Two helices against a nuclease surface: a residue-by-residue walk

The starting design is a 63-residue minibinder that lays two helices against a putative PDDEXK endonuclease from Burkholderiaceae. Enzymes of this superfamily typically cut DNA. Everything here, structures and binding outcomes alike, comes from computer modelling and not from measurement.

Target sequence: MGMKSRTKGKVGEREIASIICDLTGWNVRRKVRQLDGESDLEGVPGWCVEVKRHATATRGDISAWWGQAVTQAIAEKAAPVLFYRKNRDEWRAVWALPELGAHGYAWTVEGCIELWAFVARESVVSKEAA
Starting binder sequence: SELEIYLALLERRLEKLEAKYKKVAEELRAGTVDRDEAITDLRLIKELINIVKDMIKAVKAQM

Predicted complex (target, then binder):
């Protein structure tokens, strides 16, 4: 009858890749990997992306997912961003201002994907111009 | 000292955001940019300004 949560995860990754591509013009796609799911997307310059699509998202869930995003980002030497969506809600982005570093959930910014994309586009332009 | 560093970084970010807002607003008034894109940019910049201002308040409250 309905889709299961595993299928929602793959659909969520495709949705986010499409949205980022529309907002930035970058060639964003799911990583073709052996299911480990670390850093879910490629083609996002300077960012390590974590995507969570679940029926529910408590504050504790989001905090834990942020910690996962940070761990992955450290390993990839990139800035973490977490995109999450719960049922009957819109996508949210969680990230840290680059100046402050990516530490705890308390110092994160959260908003719509457009807001994150604005920051992300400016970061790339500044680095390329240097 | 760590809070002082954070505050300085946030205040610098705020200055840059406010300067960006003024620039985009002038471009909109002058008609030198796409109107819908400029309006969207102004909304997003204002949202970031408000977020950074709130973070500055939070840092100052801990000092």
């Amino acid at each position: 009858m309905g889709m299961k949560s595993r299928t929602k995860g793959k659909v969520g990754e495709r949705e986010i890749a499409s949205i980022i591509c529309d907002l930035t013009g970058w060639n964003v796609r799911r990583k073709v990997r052996q299911l480990d799911g670390e850093s879910d997307l490629e083609g996002v310059p300077g960012w390590c992306v974590e995507v969570k699509r679940h029926a529910t998202a408590t504050r504790g869930d989001i905090s834990a997912w942020w910690g996962q995003a940070v761990t992955q980002a450290i390993a990839e030497k990139a800035a973490p961003v977490l995109f999450y969506r719960k049922n009957r809600d819109e996508w949210r982005a969680v990230w840290a201002l680059p100046e402050l570093g990516a530490h705890g959930y308390a110092w994160t910014v959260e908003g719509c994907i457009e807001l994150w994309a604005f920051v992300a586009r400016e970061s790339v332009v500044s680095k390329e111009a240097a | 000292s760590e809070l002082e560093i954070y505050l300085a970084l946030l205040e610098r970010r705020l200055e840059k955001l406010e300067a960006k807002y003024k620039k985009v607003a002038e471009e909109l008034r002058a008609g030198t940019v796409d109107r819908d894109e400029a309006i969207t940019d102004l909304r997003l910049i204002k949202e970031l300004i408000n977020i950074v201002k709130d973070m500055i308040k939070a840092v100052k409250a801990q000092m």

Helix 2 supplies much of the greasy contact. Its Leu44, Ile45 and Leu48 lie against the target's Leu115 and Phe118, and Leu48 also reaches Val119. Further along, Ile51 meets Val109, while Met55 and Val59 rest on Trp107. On helix 1, Tyr6 touches Leu100 and Trp107, and Leu9 touches Glu99 and Leu100. Around these contacts sit three salt bridges: Arg13 with Glu99, Lys20 with Glu122, and Arg43 with Glu114. The binder ends at residue 63, so every higher number below belongs to the target.

Each variant is compared with the parent sequence, meaning the best design so far. Its replacements are kept only if predicted binding improves.

1. If D41E + I45T + L48S + V59F were made, would binding to the target suffer? In the parent sequence, Asp41 and Ile45 touch the target's Phe118, Leu48 sits among Leu115, Phe118 and Val119, and Val59 lies on Trp107. Yes, predicted binding would suffer badly, and the parent stays. The model can't place this variant reliably, so its new contacts can't be read. One plausible factor is L48S, which puts a small polar side chain where a greasy one had been.

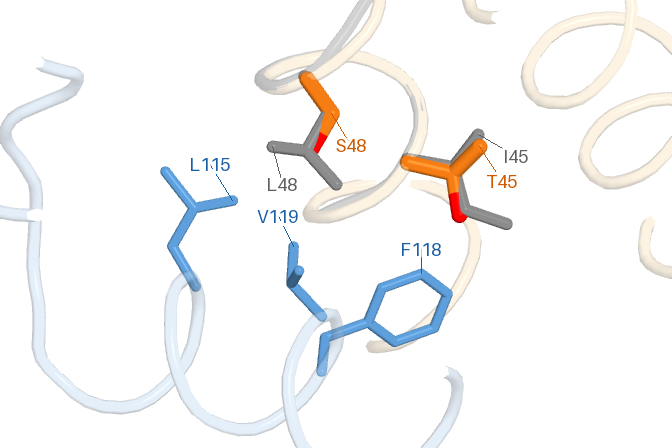
Close-up of L48S and I45T laid onto the earlier pose, with the old side chains in gray, the new ones in orange and the target's Leu115, Phe118 and Val119 in blue. These views use one predicted model apiece and draw its polar contacts as dashes; the text follows the consensus of the predictions, so the two can differ.

2. Does L10A + M55W raise binding? Leu10 only grazes the target's Leu97 and Leu100, while Met55 rests on Leu97 and Trp107. It doesn't; the model predicts weaker binding, and the parent stays. Trp55 keeps both of its contacts and adds Pro98, but Ala10 touches nothing steadily. Tyr6 and Leu9 also lose Leu100. The bulk of tryptophan may be pushing helix 1 off its preferred contacts, though L10A could contribute too.

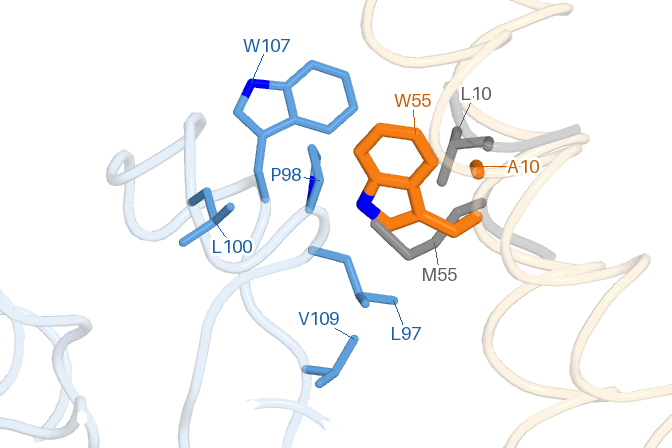
Close-up of M55W and L10A near the target's Leu97, Leu100 and Trp107.

3. Does L9F + E47D + L48A + I51R disrupt the binder's association with the target? Leu9 touches the target's Glu99 and Leu100, Glu47 touches Leu115, Leu48 fills its greasy site, and Ile51 sits on Val109. Yes, association is predicted to be strongly disrupted, and the parent stays. No dependable pose emerges. Several greasy contacts change at once, and I51R likely hurts by setting a charge against a valine, but the replacements can't be separated.

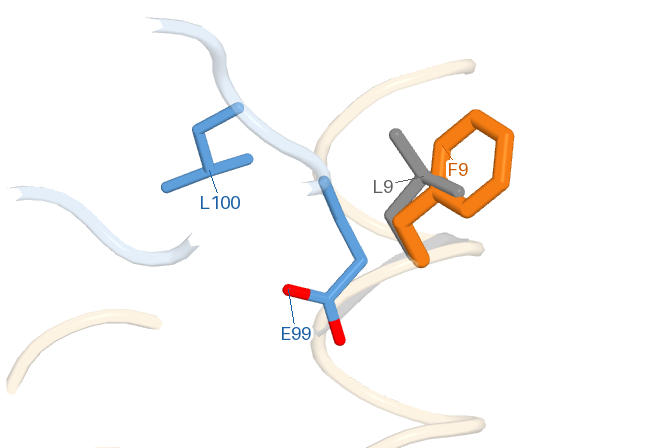
Close-up of L9F laid onto the earlier pose, beside the target's Glu99 and Leu100.

4. Is this binder a worse binder after L9K + K20E + R43K + L48E than the parent sequence is? Leu9 and Leu48 make greasy contacts, while Lys20 and Arg43 form salt bridges with the target's Glu122 and Glu114. Yes, it is predicted to bind far worse, so none of the four is kept. The pose is again unreliable. Charge offers a likely reason: K20E sets acid against acid, and L48E puts a charge in a greasy site.

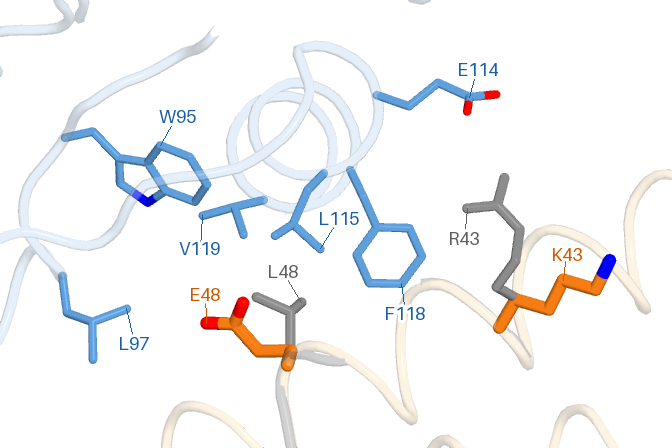
Close-up of L48E and R43K laid onto the earlier pose, with the target's Glu114, Leu115, Phe118 and Val119 among the residues drawn.

5. If L7D + A58L were the only difference from the parent sequence, would binding remain the same? Neither Leu7 nor Ala58 has a steady contact with the target. No, predicted binding would increase, and both replacements carry forward. Leu58 now rests on the target's Trp107, and Met55 picks up Leu100, although Tyr6 loses Trp107 and Leu9 loses Leu100. The added greasy surface on Trp107 probably helps. Asp7 still touches nothing steadily, so its share is unclear.

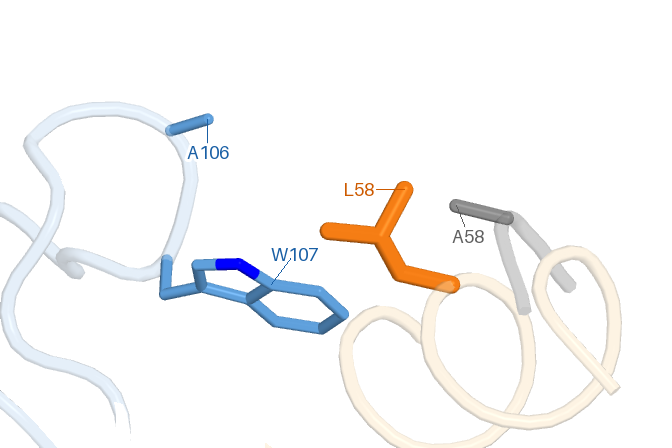
Close-up of A58L beside the target's Ala106 and Trp107.

6. Does L44K + L48R reduce binding to the target? Leu44 lies on the target's Glu114 and Leu115, and Leu48 on Leu115, Phe118 and Val119. Yes, the model predicts a large reduction, and the parent stays. It offers no pose worth interpreting. Two positive charges replacing two leucines in a mostly greasy area is the likely problem, even with Glu114 close by.

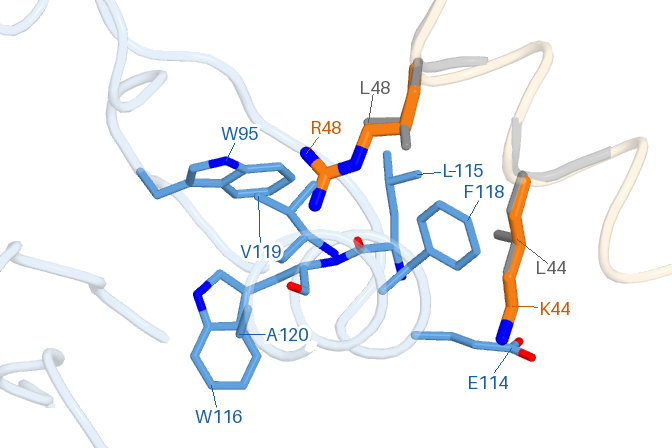
Close-up of L48R and L44K laid onto the earlier pose, with the target's Glu114, Leu115, Phe118 and Val119 among the residues drawn.

7. Suppose L44N + I45Q were made: would binding suffer? Leu44 touches the target's Glu114 and Leu115, and Ile45 touches Phe118. Yes, it would suffer heavily by prediction, and the parent stays. The binder shifts on the surface. The Asn44 side chain now hydrogen-bonds to the backbone of the target's Arg88, Gln45 only brushes Glu90, and Met55 loses Leu97. Two polar side chains probably can't replace the greasy contacts given up.

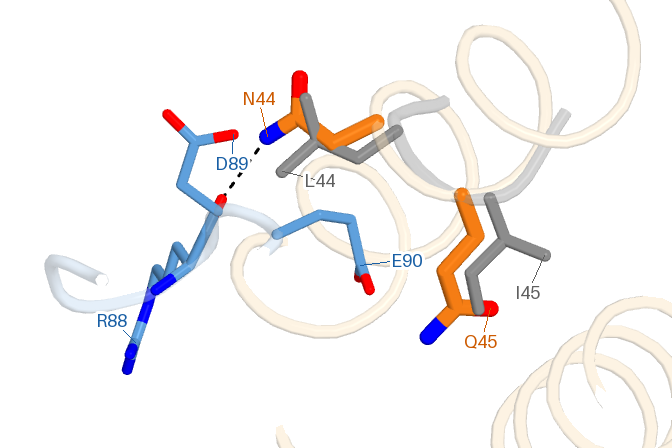
Close-up of L44N and I45Q, with the old binder laid onto the new pose, near the target's Arg88, Asp89 and Glu90.

8. Does L10R + L44M + L48A + I51L raise binding? Leu10 now touches the target's Glu99 and Leu100, Leu44 touches Glu114 and Leu115, Leu48 keeps its three greasy neighbors, and Ile51 meets Val109. It doesn't; predicted binding drops sharply, and the parent stays. The new contacts can't be trusted. L44M and I51L are mild swaps, so the lost bulk of L48A or the new charge of L10R seems the likelier cause.

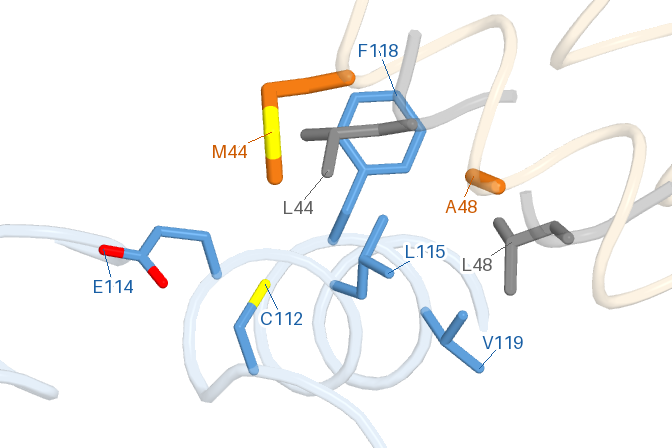
Close-up of L44M and L48A near the target's Glu114, Leu115, Phe118 and Val119.

9. Does L9Y + R13H + E47F + L48V disrupt the association? Leu9 touches the target's Glu99, Arg13 forms salt bridges with Glu99 and Glu122, Glu47 touches Leu115, and Leu48 holds its usual site. Yes, severe disruption is predicted, and the parent stays. With no reliable pose, the cause remains open. Histidine is a weaker partner than arginine for two acids, which may be part of it.

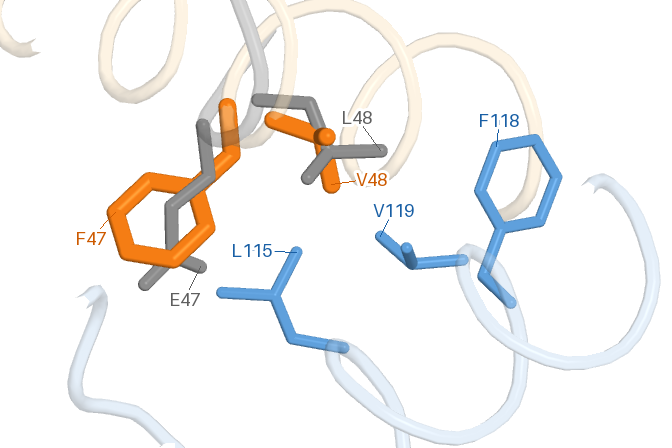
Close-up of L48V and E47F near the target's Leu115, Phe118 and Val119.

10. Is the binder any worse after L9M + Q62N than the parent sequence is? Leu9 touches the target's Glu99, and Gln62 just reaches Trp107. No, it is predicted to bind about the same, and the parent is retained. Met9 still touches Glu99, and Asn62 still just reaches Trp107. Both swaps preserve the general character of the side chain, which fits the flat result.

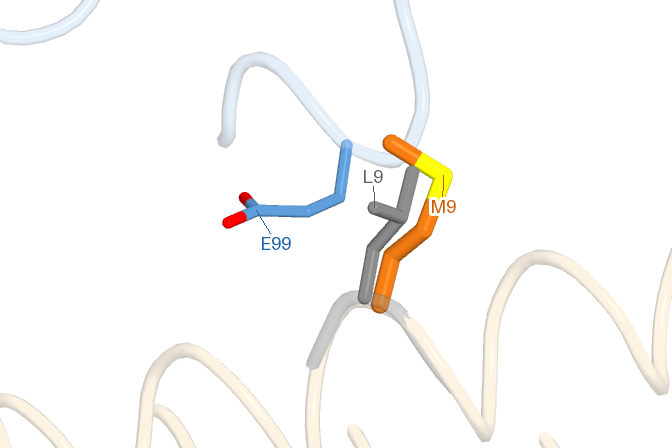
Close-up of L9M beside the target's Glu99.

11. If T40S + V52F were the only difference, would binding stay the same? Thr40 and Val52 have only marginal contacts, with the target's Glu114 and Leu97 respectively. No, it would decrease by prediction, and the parent stays. Phe52 does settle on Leu97, and Tyr6 and Leu9 gain contacts, but Met55 loses both Leu97 and Leu100. The larger ring may be displacing Met55. Even so, contacts are both won and lost, and they don't fully explain the drop.

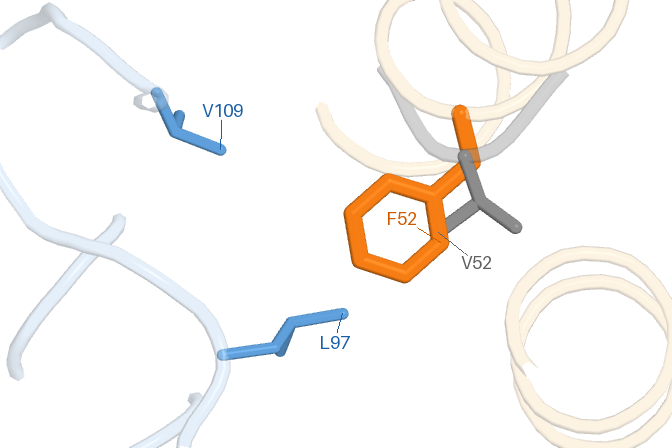
Close-up of V52F near the target's Leu97 and Val109.

12. Does L10M + L44M + L48F + V59Y reduce binding? Leu10 touches the target's Glu99 and Leu100, Leu44 touches Glu114 and Leu115, Leu48 sits among Leu115, Phe118 and Val119, and Val59 lies on Trp107. Yes, the predicted reduction is large, and the parent stays. The pose can't be trusted. All four replacements are greasy or aromatic, so lost polarity match isn't the obvious culprit. The extra size of Phe48 and Tyr59 may be.

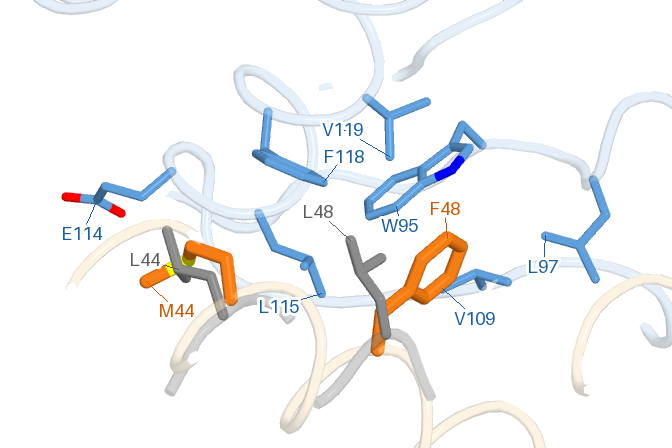
Close-up of L48F and L44M, with the target's Trp95, Leu115, Phe118 and Val119 among the residues drawn.

13. Were Y6M + I39R + E47Q + V59A made, would binding to the target suffer? Tyr6 touches the target's Leu100 and Gly101, Ile39 touches nothing steadily, Glu47 lies on Leu115, and Val59 on Trp107. No, binding is predicted to improve, and all four carry forward. Met6 now reaches Leu100, His103 and Trp107, while Ala59 keeps Trp107. Gln47 only skims Leu115, and Arg39 remains without a steady contact. Flexible, greasy Met6 is a plausible contributor, but the gain belongs to the group.

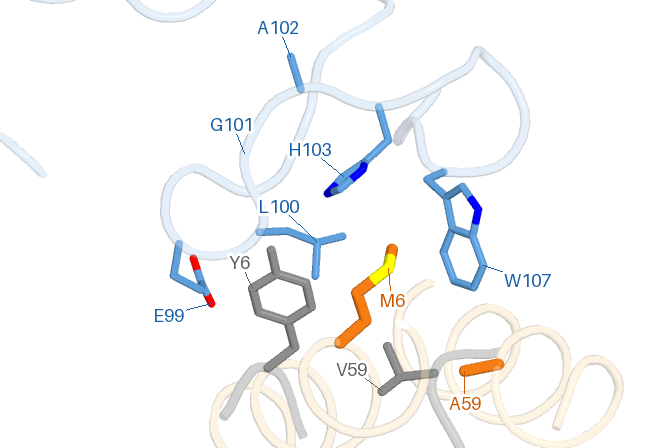
Close-up of Y6M and V59A near the target's Leu100, His103 and Trp107.

14. Does L3M + M6H + Q47Y + A59M raise binding? Leu3 and Ala59 both touch the target's Trp107, Met6 spans Leu100, His103 and Trp107, and Gln47 skims Leu115. It doesn't; the model predicts a steep loss, and the parent stays. Tyr47 and Met59 gain contact, but Met3 loses Trp107 and His6 keeps only Leu100. Swapping greasy Met6 for more polar histidine probably costs more than the new contacts return.

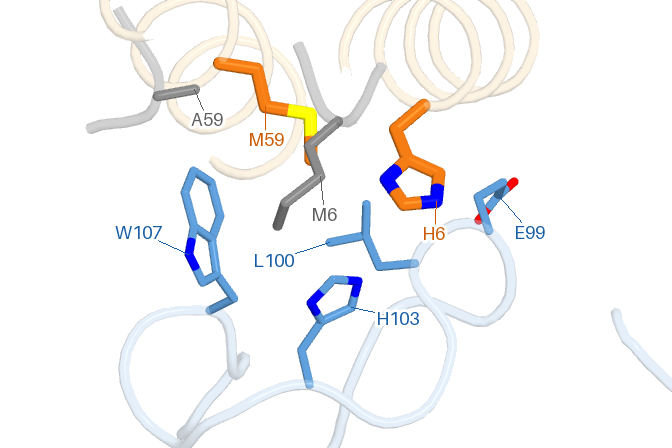
Close-up of M6H and A59M near the target's Leu100, His103 and Trp107.

15. Does R43Y + L44F disrupt the binder's association with the target? Arg43 forms a salt bridge with the target's Glu114, and Leu44 lies on Glu114, Leu115 and Phe118. No, association is predicted to be essentially unaffected, and the parent is retained. Tyr43 has no steady contact, so the salt bridge is gone, yet Phe44 keeps all three of Leu44's neighbors. Its aromatic ring may make up for the lost charge pair.

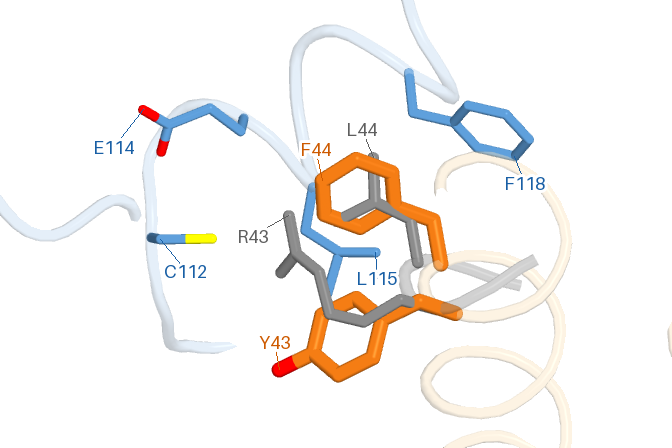
Close-up of L44F and R43Y near the target's Glu114, Leu115 and Phe118.

16. Is this a worse binder after L10Y + M55K than the parent sequence is? Leu10 touches the target's Leu100, and Met55 touches Trp107 and Thr108. Yes, it is predicted to bind much worse, and the parent stays. Tyr10 reaches Leu97 and Trp107 and hydrogen-bonds to the backbone of Trp107. Lys55 hydrogen-bonds to the backbones of Ala106 and Thr108. Meanwhile, Arg13 loses its salt bridge with Glu99, and Leu58 loses Trp107. The charged Lys55 likely suits this greasy patch poorly.

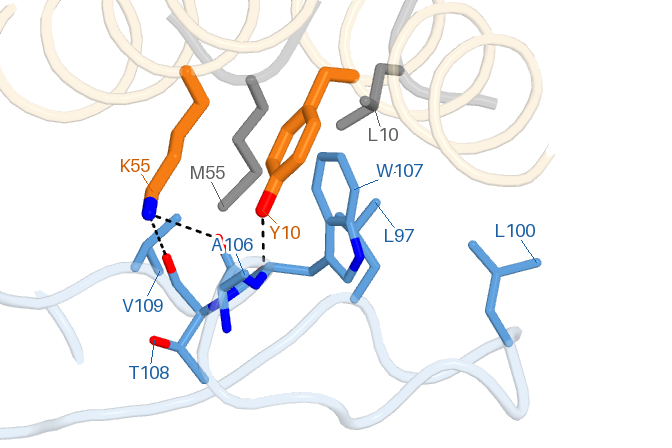
Close-up of M55K and L10Y, with the target's Leu97, Ala106, Trp107 and Thr108 among the residues drawn.

17. With I5R + I45T + I51S + M55L as the only difference, would binding remain the same? Ile5 touches nothing steadily, Ile45 touches the target's Phe118, Ile51 touches Val109, and Met55 touches Trp107 and Thr108. No, it is predicted to increase, and all four carry forward. Leu55 stays on Trp107 and Ser51 on Val109, while Arg5 and Thr45 make only marginal contacts. Leu48 loses Leu115 but keeps Trp95. The contact changes don't explain the gain.

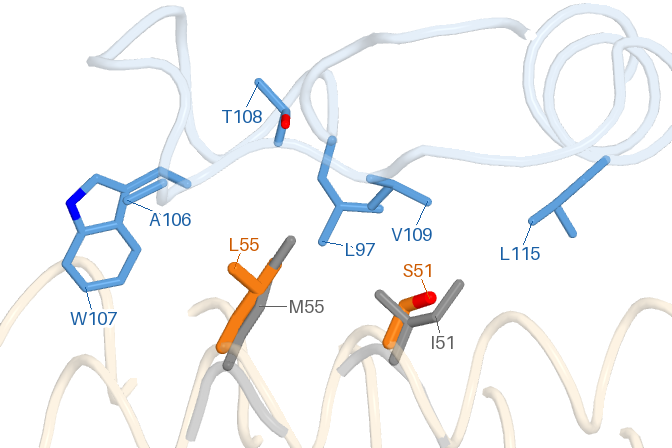
Close-up of M55L and I51S, with the target's Trp107, Thr108 and Val109 among the residues drawn.

18. Does R13Q + L48P reduce binding to the target? Arg13 forms a salt bridge with the target's Glu99, and Leu48 now rests on Trp95. Yes, a large reduction is predicted, and the parent stays. The variant has no dependable pose. Proline tends to break helices, and position 48 lies within helix 2, so L48P is a likely cause. R13Q also removes the charge that pairs with Glu99.

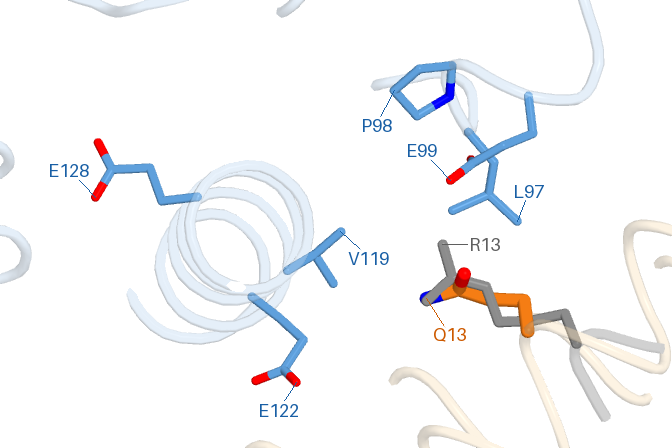
Close-up of R13Q, with the target's Glu99 and Glu122 among the residues drawn.

19. Would binding suffer if E2H + M6S were made? Glu2 only brushes the target's His103, while Met6 spans Leu100, His103 and Trp107. Yes, it would suffer greatly by prediction, and the parent stays. His2 has no steady contact, and Ser6 barely reaches Leu100. Leu48 also trades Trp95 for Val119. Serine is probably too small and polar to replace Met6.

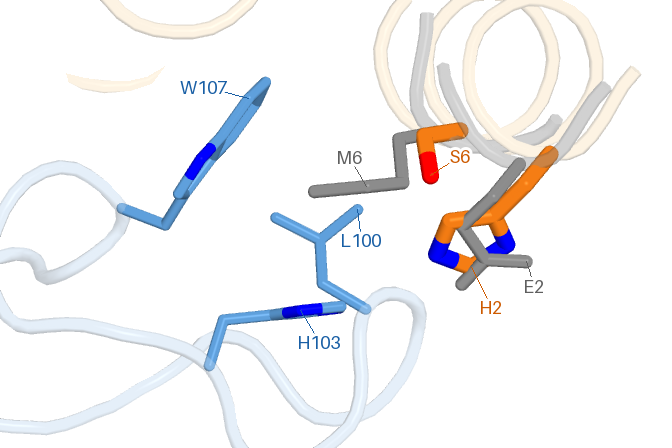
Close-up of M6S and E2H near the target's Leu100, His103 and Trp107.

The best design is therefore the variant from paragraph 17, which also carries the replacements from paragraphs 5 and 13. Its predicted binding is far better than that of the starting design.

Best binder sequence: SELERMDALLERRLEKLEAKYKKVAEELRAGTVDRDEARTDLRLTKQLINSVKDLIKLAKAQM

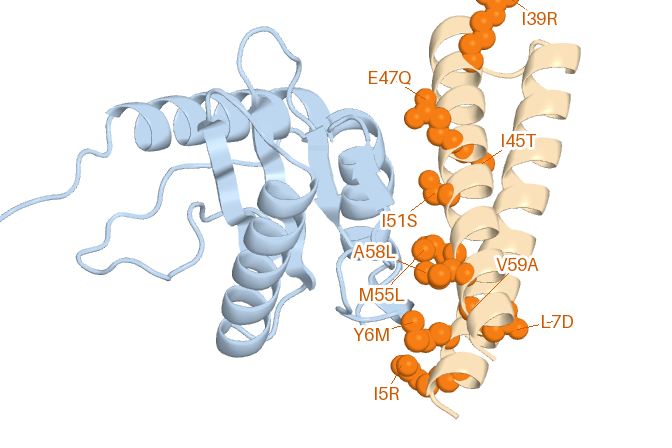
The whole complex, with the target in pale blue, the binder in pale orange and the side chains that differ from the start as orange spheres.

What does this target want from a binder? Above all, the predictions favor greasy side chains around Trp107. In the best design, Leu3, Met6, Leu55, Leu58 and Ala59 all touch it. Position 6 favors methionine; histidine and serine there both came with large predicted losses. Position 55 favors leucine or methionine over tryptophan or lysine. Position 59 accepts alanine, while the variants with larger side chains there all fared much worse, always alongside other changes.

On helix 2, leucine at position 48 is the safest choice. Small, charged, aromatic and proline replacements, and even valine, all appeared in variants with large predicted losses, though never alone. Position 44 wants a greasy side chain against Leu115 and Phe118: leucine works and phenylalanine seems tolerated, while lysine and asparagine coincided with steep losses. Positions 45 and 51 are less strict, since threonine and serine there belong to the best design.

On helix 1, position 9 accepts leucine or methionine, and leucine remains the favored choice at position 10. Arginine at 13 is worth keeping opposite the acidic Glu99. Arginine at 43 pairs with Glu114 but looks less essential, because its loss alongside L44F left predicted binding flat.

What to avoid is charge in the greasy contacts, bulk forced in beside Trp107, and acid facing the target's acids. Since every variant changed at least two residues, these remain predicted preferences, best tested next one replacement at a time.